# Substitutions in a minibinder against Schistosoma charged multivesicular body protein 1b

The target was charged multivesicular body protein 1b from Schistosoma.

Target sequence: MEKQIFGLKFAAKQMQRCAIRCNKDEVESKNKLKAAIKKGDHEGARIHAENAIRHKHTATSYLRLAARIDAVVSRVQTAMTTKNFTKSIMTVVNCMENAAKSMDMEKVSCLMDKFEREFDNMDIQSKVCLVIYVGFT

Starting minibinder: SDREKKKAMIKEYKDAMKGNQKEIDESGAKIKKNPGDVDAILRFFGAIDFYAFNKEQAEMLEKELQ

This is the structural model for those sequences.
Amino acid sequence: MEKQIFGLKFAAKQMQRCAIRCNKDEVESKNKLKAAIKKGDHEGARIHAENAIRHKHTATSYLRLAARIDAVVSRVQTAMTTKNFTKSIMTVVNCMENAAKSMDMEKVSCLMDKFEREFDNMDIQSKVCLVIYVGFT
Amino acid sequence: SDREKKKAMIKEYKDAMKGNQKEIDESGAKIKKNPGDVDAILRFFGAIDFYAFNKEQAEMLEKELQ
């Protein structure tokens, strides 16, 4: 258990570091874009602009992944202080396996929201997870 | 070439998705046998998040190759 929690926390920090690297790559692509414009290299400028946009998007995706991984760890750690999370977990796991088979990531996101609500209904003492989640919506 | 590099990256993301799916299946089976298996629960949700990330990255690069 502690080994898996450490692994996920470490992975979340690594995803944040990847986001920082992607931000650096975005700046580099923007500098190459400026240089291509000065040379009149319109094809090169288009490529560098596309790369800059992709790097920015990927940096955001890494931060989102890190936040989702941290949320999983926090929810599980909090739920371990309760006796009722096991039943709620079984329901969510079954639903998410079906959503993953269909590759419906919007449905997977909806099920993560439902998972948080199931904890609130089963364990009022898990209010920390609710406050974090509701505060972002 | 830039195009070949993108194709290689897409393959890497898709191979990672296959690994993520295997992890989802294995950890899900463990949870069904023992719903108190917290290690399996962490692996299950983690694998789903990584699957979603890898899929997004592969799709973004595929769009650039169109």

All structures and binding effects described here were predicted by computation, and none was measured.

## Trial 1: p.Asp25Leu

Asp25, in the binder's first helix, had no consistent contact with the target. With leucine there, computed binding went up sharply, and this design became the running best. Leu25 rested against target Glu97, Ala100 and Lys101. It probably covered the alanine and the hydrocarbon stems of the charged side chains, while removing a negative charge near Glu97.

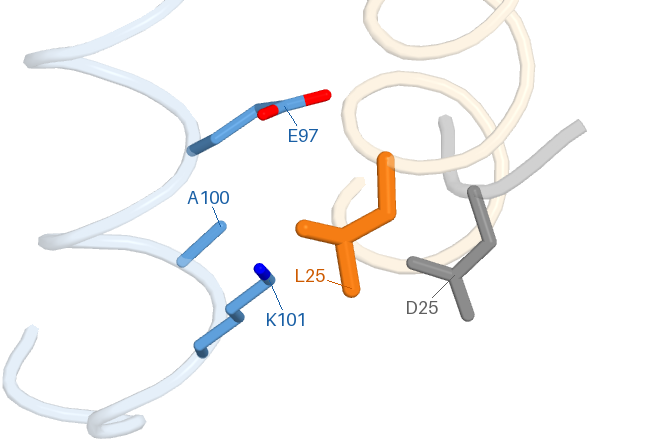
The p.Asp25Leu site with target Glu97, Ala100 and Lys101; in close-ups the old side chain is gray, the new one orange and target residues blue. Only one of the repeated predictions is pictured each time, with dashes for its possible hydrogen bonds; the description keeps to bonds found in a majority of the models.

## Trial 2: p.Asp49Leu

In the binder's second helix, Asp49 lay against target Arg68. Leucine was predicted to strengthen binding and was carried forward. It kept the Arg68 contact and also met target Ile69 and Met112. Although aspartate complements arginine's charge, these nonpolar neighbours suggested a site better filled by a hydrocarbon side chain of suitable shape.

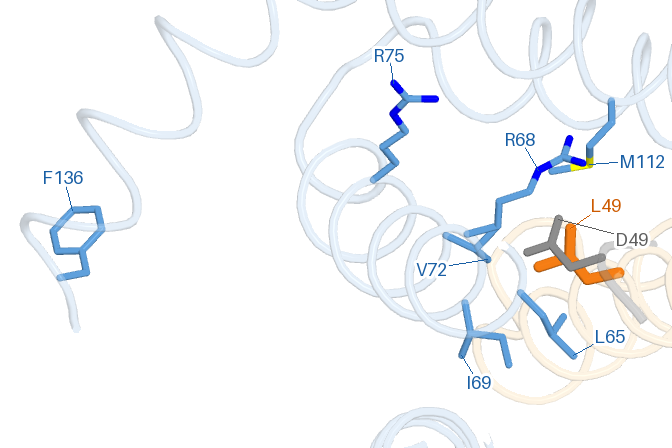
The p.Asp49Leu site, with target residues including Arg68, Ile69 and Met112.

## Trial 3: p.Glu56Gln

Glu56, further along the second helix, touched target His57 and hydrogen-bonded to it and to Ser61. The glutamine variant came out far behind the running best in the prediction and was dropped. Gln56 instead hydrogen-bonded to the backbone of target Thr58 and leaned on Tyr62, while binder Lys6 lost its salt bridge to target Glu50. Such scattered changes suggested that the binder had shifted on the target.

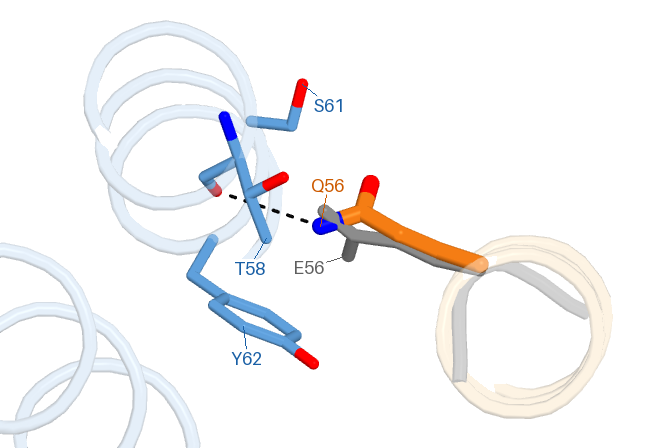
The p.Glu56Gln site with target Thr58, Ser61 and Tyr62, the old binder overlaid on the new pose.

## Trial 4: p.Glu56Ser

Serine was next to replace binder Glu56, the hydrogen-bonding partner of target His57 and Ser61. Computed binding stayed about level, and glutamate was retained. Ser56 made no lasting target contact. The glutamate's bonds therefore seemed dispensable, and their loss alone could not explain the glutamine result.

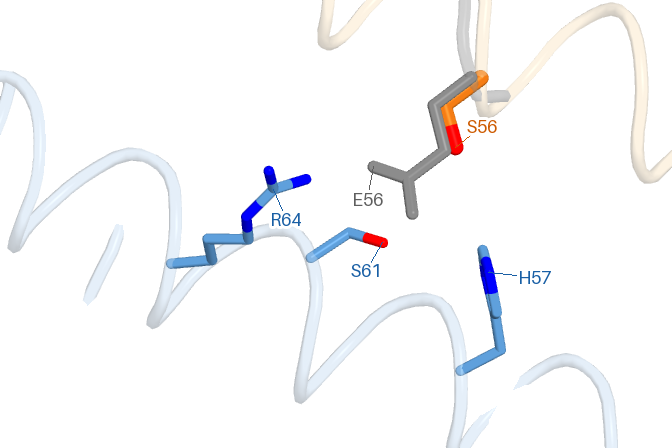
The p.Glu56Ser site with target His57, Ser61 and Arg64.

## Trial 5: p.Ile24Trp

Ile24, in the first helix, only grazed target Ala100 and Met105. Tryptophan left predicted binding essentially unchanged and was not adopted. The large ring settled on Ala100, but binder Leu25 lost touch with target Lys101 and binder Leu42 with target Val73, so gains and losses may have cancelled.

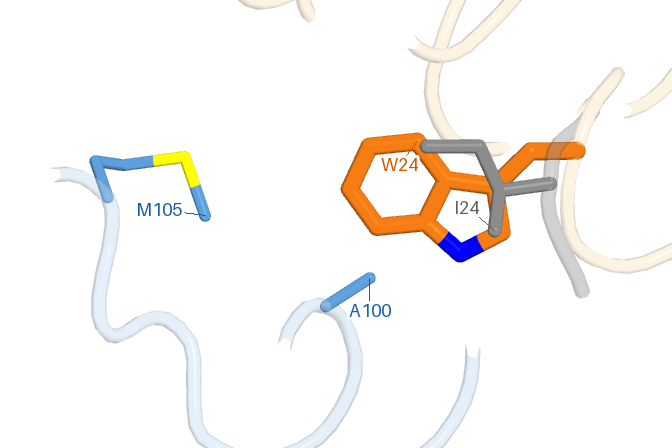
The p.Ile24Trp site with target Ala100 and Met105.

## Trial 6: p.Val38Leu

Near the start of the second helix, Val38 sat against target Met1 and Met80. In the prediction, leucine drew level with the running best, which stayed in place. Leu38 kept both methionine contacts and reached target Ile5. Valine apparently already covered this hydrophobic patch adequately.

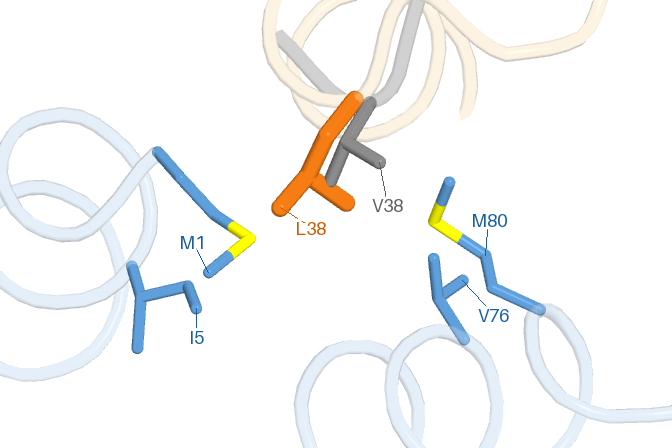
The p.Val38Leu site with target Met1, Ile5, Val76 and Met80.

## Trial 7: p.Lys55Leu

Lys55, in the second helix, formed a salt bridge with target Glu106. Computed binding hardly moved with leucine, so lysine stayed. Leu55 gave up the ion pair and lay against target Met105, plausibly trading one modest interaction for another.

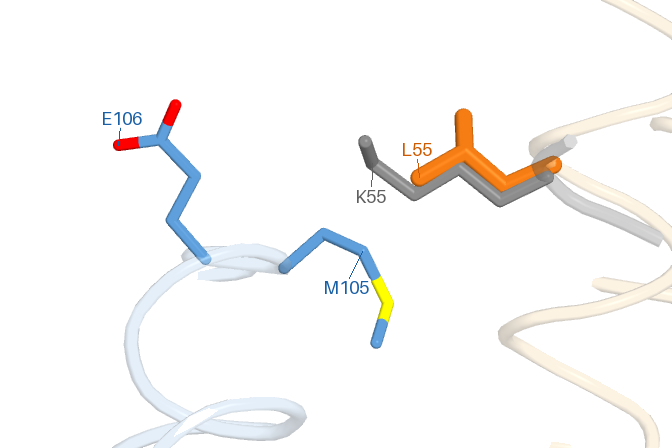
The p.Lys55Leu site with target Met105 and Glu106.

## Trial 8: p.Tyr51Phe

The second helix's Tyr51 rested on target Met105. Phenylalanine came out neither ahead nor behind in the prediction and was set aside. Its ring made the same contact, which implied that the tyrosine hydroxyl contributed little.

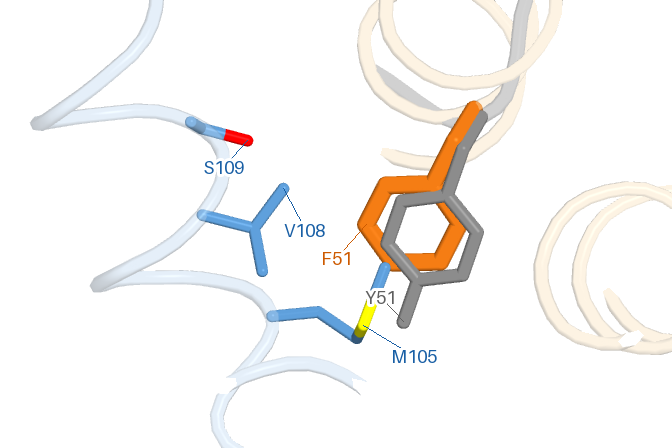
The p.Tyr51Phe site with target Met105, Val108 and Ser109.

## Trial 9: p.Gly36Arg

Gly36, in the loop between the binder's helices, just brushed target Met80. Computed binding went up with arginine, and the substitution joined the two earlier leucines in the running best. Arg36 hydrogen-bonded to the backbone of Met80. Its long side chain probably offered a donor to a carbonyl oxygen beyond glycine's reach.

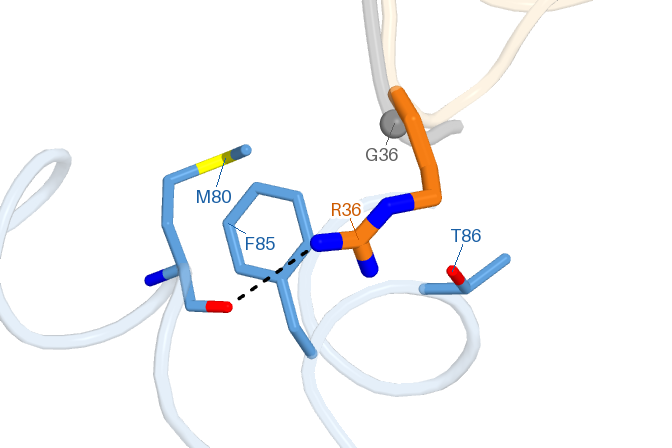
The p.Gly36Arg site with target Met80, Phe85 and Thr86.

## Trial 10: p.Ile41Leu

Ile41, early in the second helix, nestled against target Val76, Phe85 and Ile89. Its isomer leucine had no clear effect on predicted binding and was not kept. Leu41 retained only the Val76 contact. The contacts did not explain why losing the others cost so little.

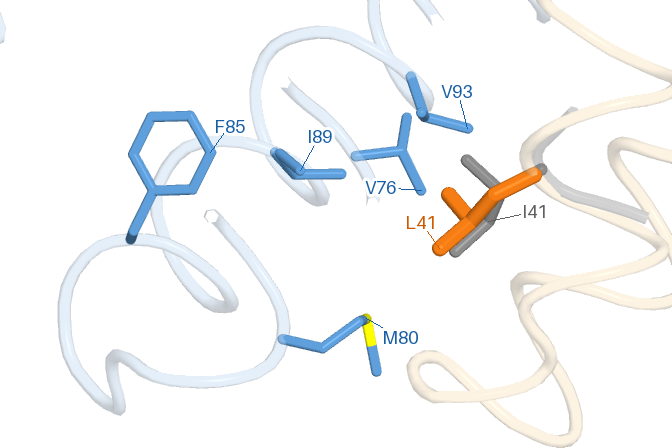
The p.Ile41Leu site, with target residues including Val76, Phe85 and Ile89.

## Trial 11: p.Arg43Phe

Arg43 of the second helix lay alongside target Gln4. With phenylalanine, computed binding held steady, and the running best stood. Phe43 also touched Gln4, and binder Phe50 picked up target Met15. The Gln4 contact seemed to depend little on whether the side chain was charged or aromatic.

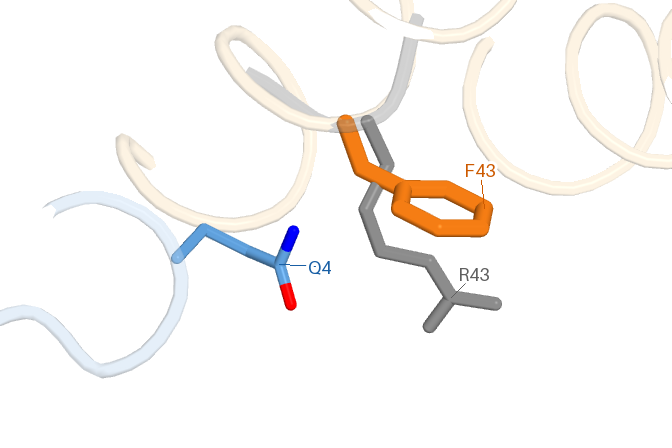
The p.Arg43Phe site with target Gln4.

## Trial 12: p.Ala52Glu

Ala52, midway along the second helix, made only glancing contact with target Arg68. Glutamate was predicted neither to strengthen nor to weaken binding, so alanine remained. Glu52 formed a salt bridge with Arg68 and a hydrogen bond with target Ser109, but also approached target Asp113. Repulsion from that aspartate, plus the cost of stripping water from a carboxylate, may have offset the new bonds.

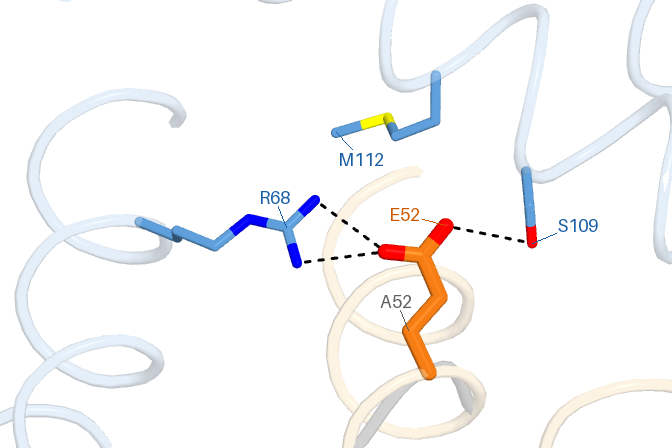
The p.Ala52Glu site with target Arg68, Ser109 and Met112.

## Trial 13: p.Glu56Val

In the running best, Glu56 hydrogen-bonded to target His57 and Ser61 and formed a salt bridge with Arg64. Valine sent computed binding steeply down and was discarded. Val56 touched target Tyr62 instead, and binder Asp2 and Lys6 lost their contacts with target Ile47 and Glu50, respectively. As with glutamine, the binder seemed to have moved, perhaps because a side chain larger than serine sat poorly here without glutamate's charge pairing.

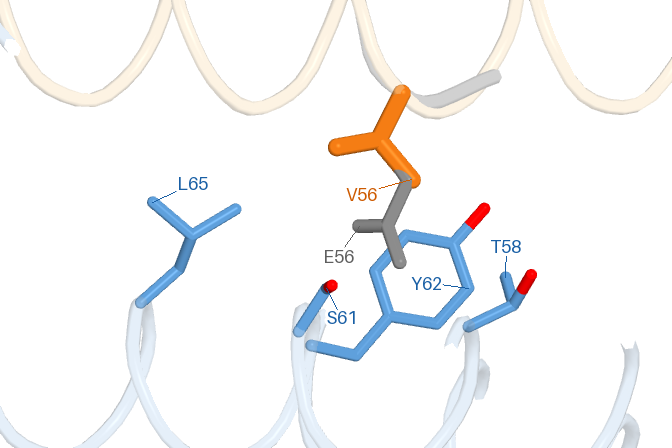
The p.Glu56Val site with target Thr58, Ser61, Tyr62 and Leu65, the old binder overlaid on the new pose.

## Trial 14: p.Glu56Arg

This substitution reversed the charge of binder Glu56, which engaged target His57, Ser61 and Arg64. It was predicted to weaken binding greatly and went no further. Arg56 lost those interactions and lay near the like charge of target Arg68. Since serine had been tolerated, added bulk and repulsion were likelier causes than the missing bonds alone.

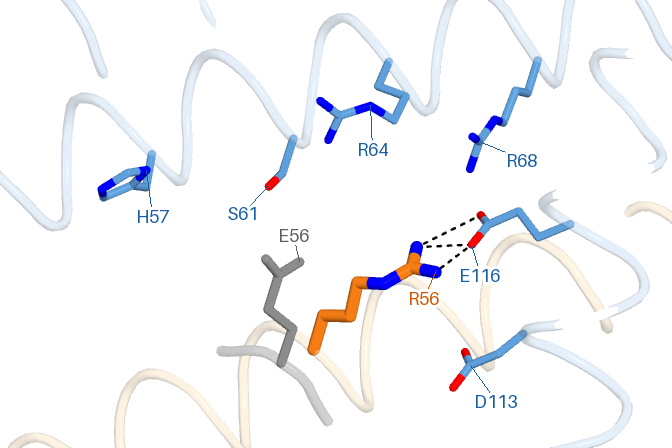
The p.Glu56Arg site, with target residues including His57, Ser61, Arg64 and Arg68.

## Trial 15: p.Leu49Trp

Binder Leu49 fitted among target Arg68, Ile69 and Met112. Tryptophan came out a long way behind in the prediction, and leucine stayed. Trp49 reached target Val72 and Glu116 but left Ile69, while binder Gln21 and Leu25 lost contact with target Met105 and Ala100, respectively. The ring may have been too large to fit without disturbing the first helix's seating.

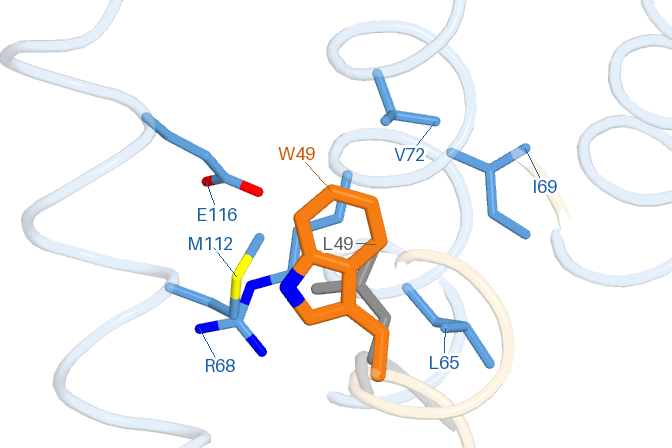
The p.Leu49Trp site, with target residues including Arg68, Ile69, Val72, Met112 and Glu116.

## Trial 16: p.Leu49Ile

Isoleucine was then tried for binder Leu49, with its contacts to target Arg68, Ile69 and Met112. Computed binding went down markedly, leaving the running best as it was. Ile49 touched target Leu65, Arg68, Ile69 and Val72 but missed Met112, and binder Phe45 lost target Met96. Isoleucine matches leucine in size but branches nearer the backbone, so shape evidently mattered as well as hydrophobicity.

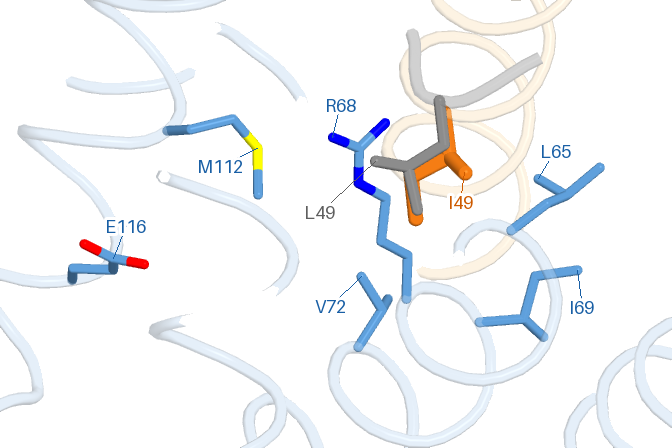
The p.Leu49Ile site, with target residues including Leu65, Arg68, Ile69, Val72 and Met112.

## Trial 17: p.Pro35Lys

Pro35, in the binder's loop, lay on target Thr86 and Met90. Lysine made no appreciable difference to predicted binding and was not taken up. It kept both contacts, presumably through its hydrocarbon stem, so proline's rigid ring appeared unnecessary.

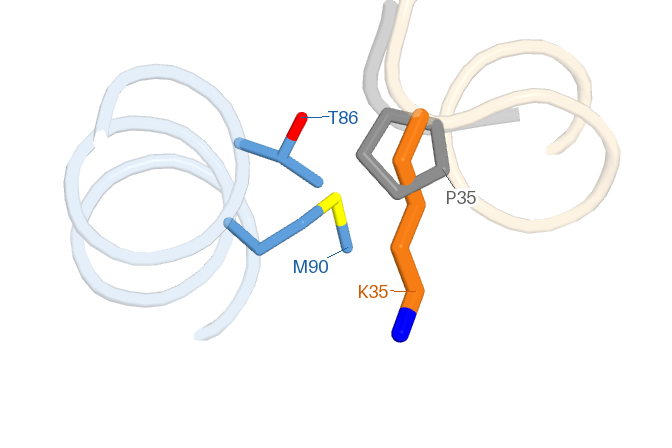
The p.Pro35Lys site with target Thr86 and Met90.

## The final design: p.Asp25Leu/p.Gly36Arg/p.Asp49Leu

The overall best design came from trial 9. It finished far ahead of the starting design in the prediction, and its interface was modelled with confidence.

Final sequence: SDREKKKAMIKEYKDAMKGNQKEILESGAKIKKNPRDVDAILRFFGAILFYAFNKEQAEMLEKELQ

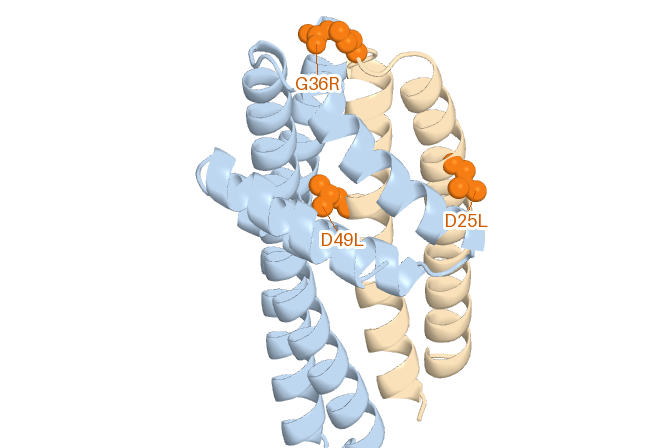
The final complex, with the target pale blue, the binder pale orange and the side chains of p.Asp25Leu/p.Gly36Arg/p.Asp49Leu as orange spheres.

## What this target wants from a binder

The predictions favored a hydrophobic second helix laid across the target's helices. Binder Leu42, Phe44, Phe45, Ile48, Phe50 and Phe53 covered a broad surface including target Leu8, Leu65, Ile69, Val72, Val76, Met96 and Met112. These binder positions were never varied, so their importance was inferred from contacts alone.

Among the tested positions, the predictions favored leucine at binder position 25, over target Ala100 and Lys101, and leucine at 49, between target Arg68, Ile69 and Met112. At loop position 36 they favored arginine, which could hydrogen-bond to the target's Met80 backbone. Position 56 accepted either glutamate, paired with the target's polar and basic residues, or a small serine. Binder positions 24, 35, 38, 41, 43, 51, 52 and 55 each tolerated the one alternative tried, without predicted gain.

The choices to avoid, by these predictions, were aspartate at binder position 25, aspartate, tryptophan or isoleucine at 49, and glutamine, valine or arginine at 56. Extra contacts alone did not reliably raise computed binding, and the favored side chains appeared to suit their sites in both shape and chemistry.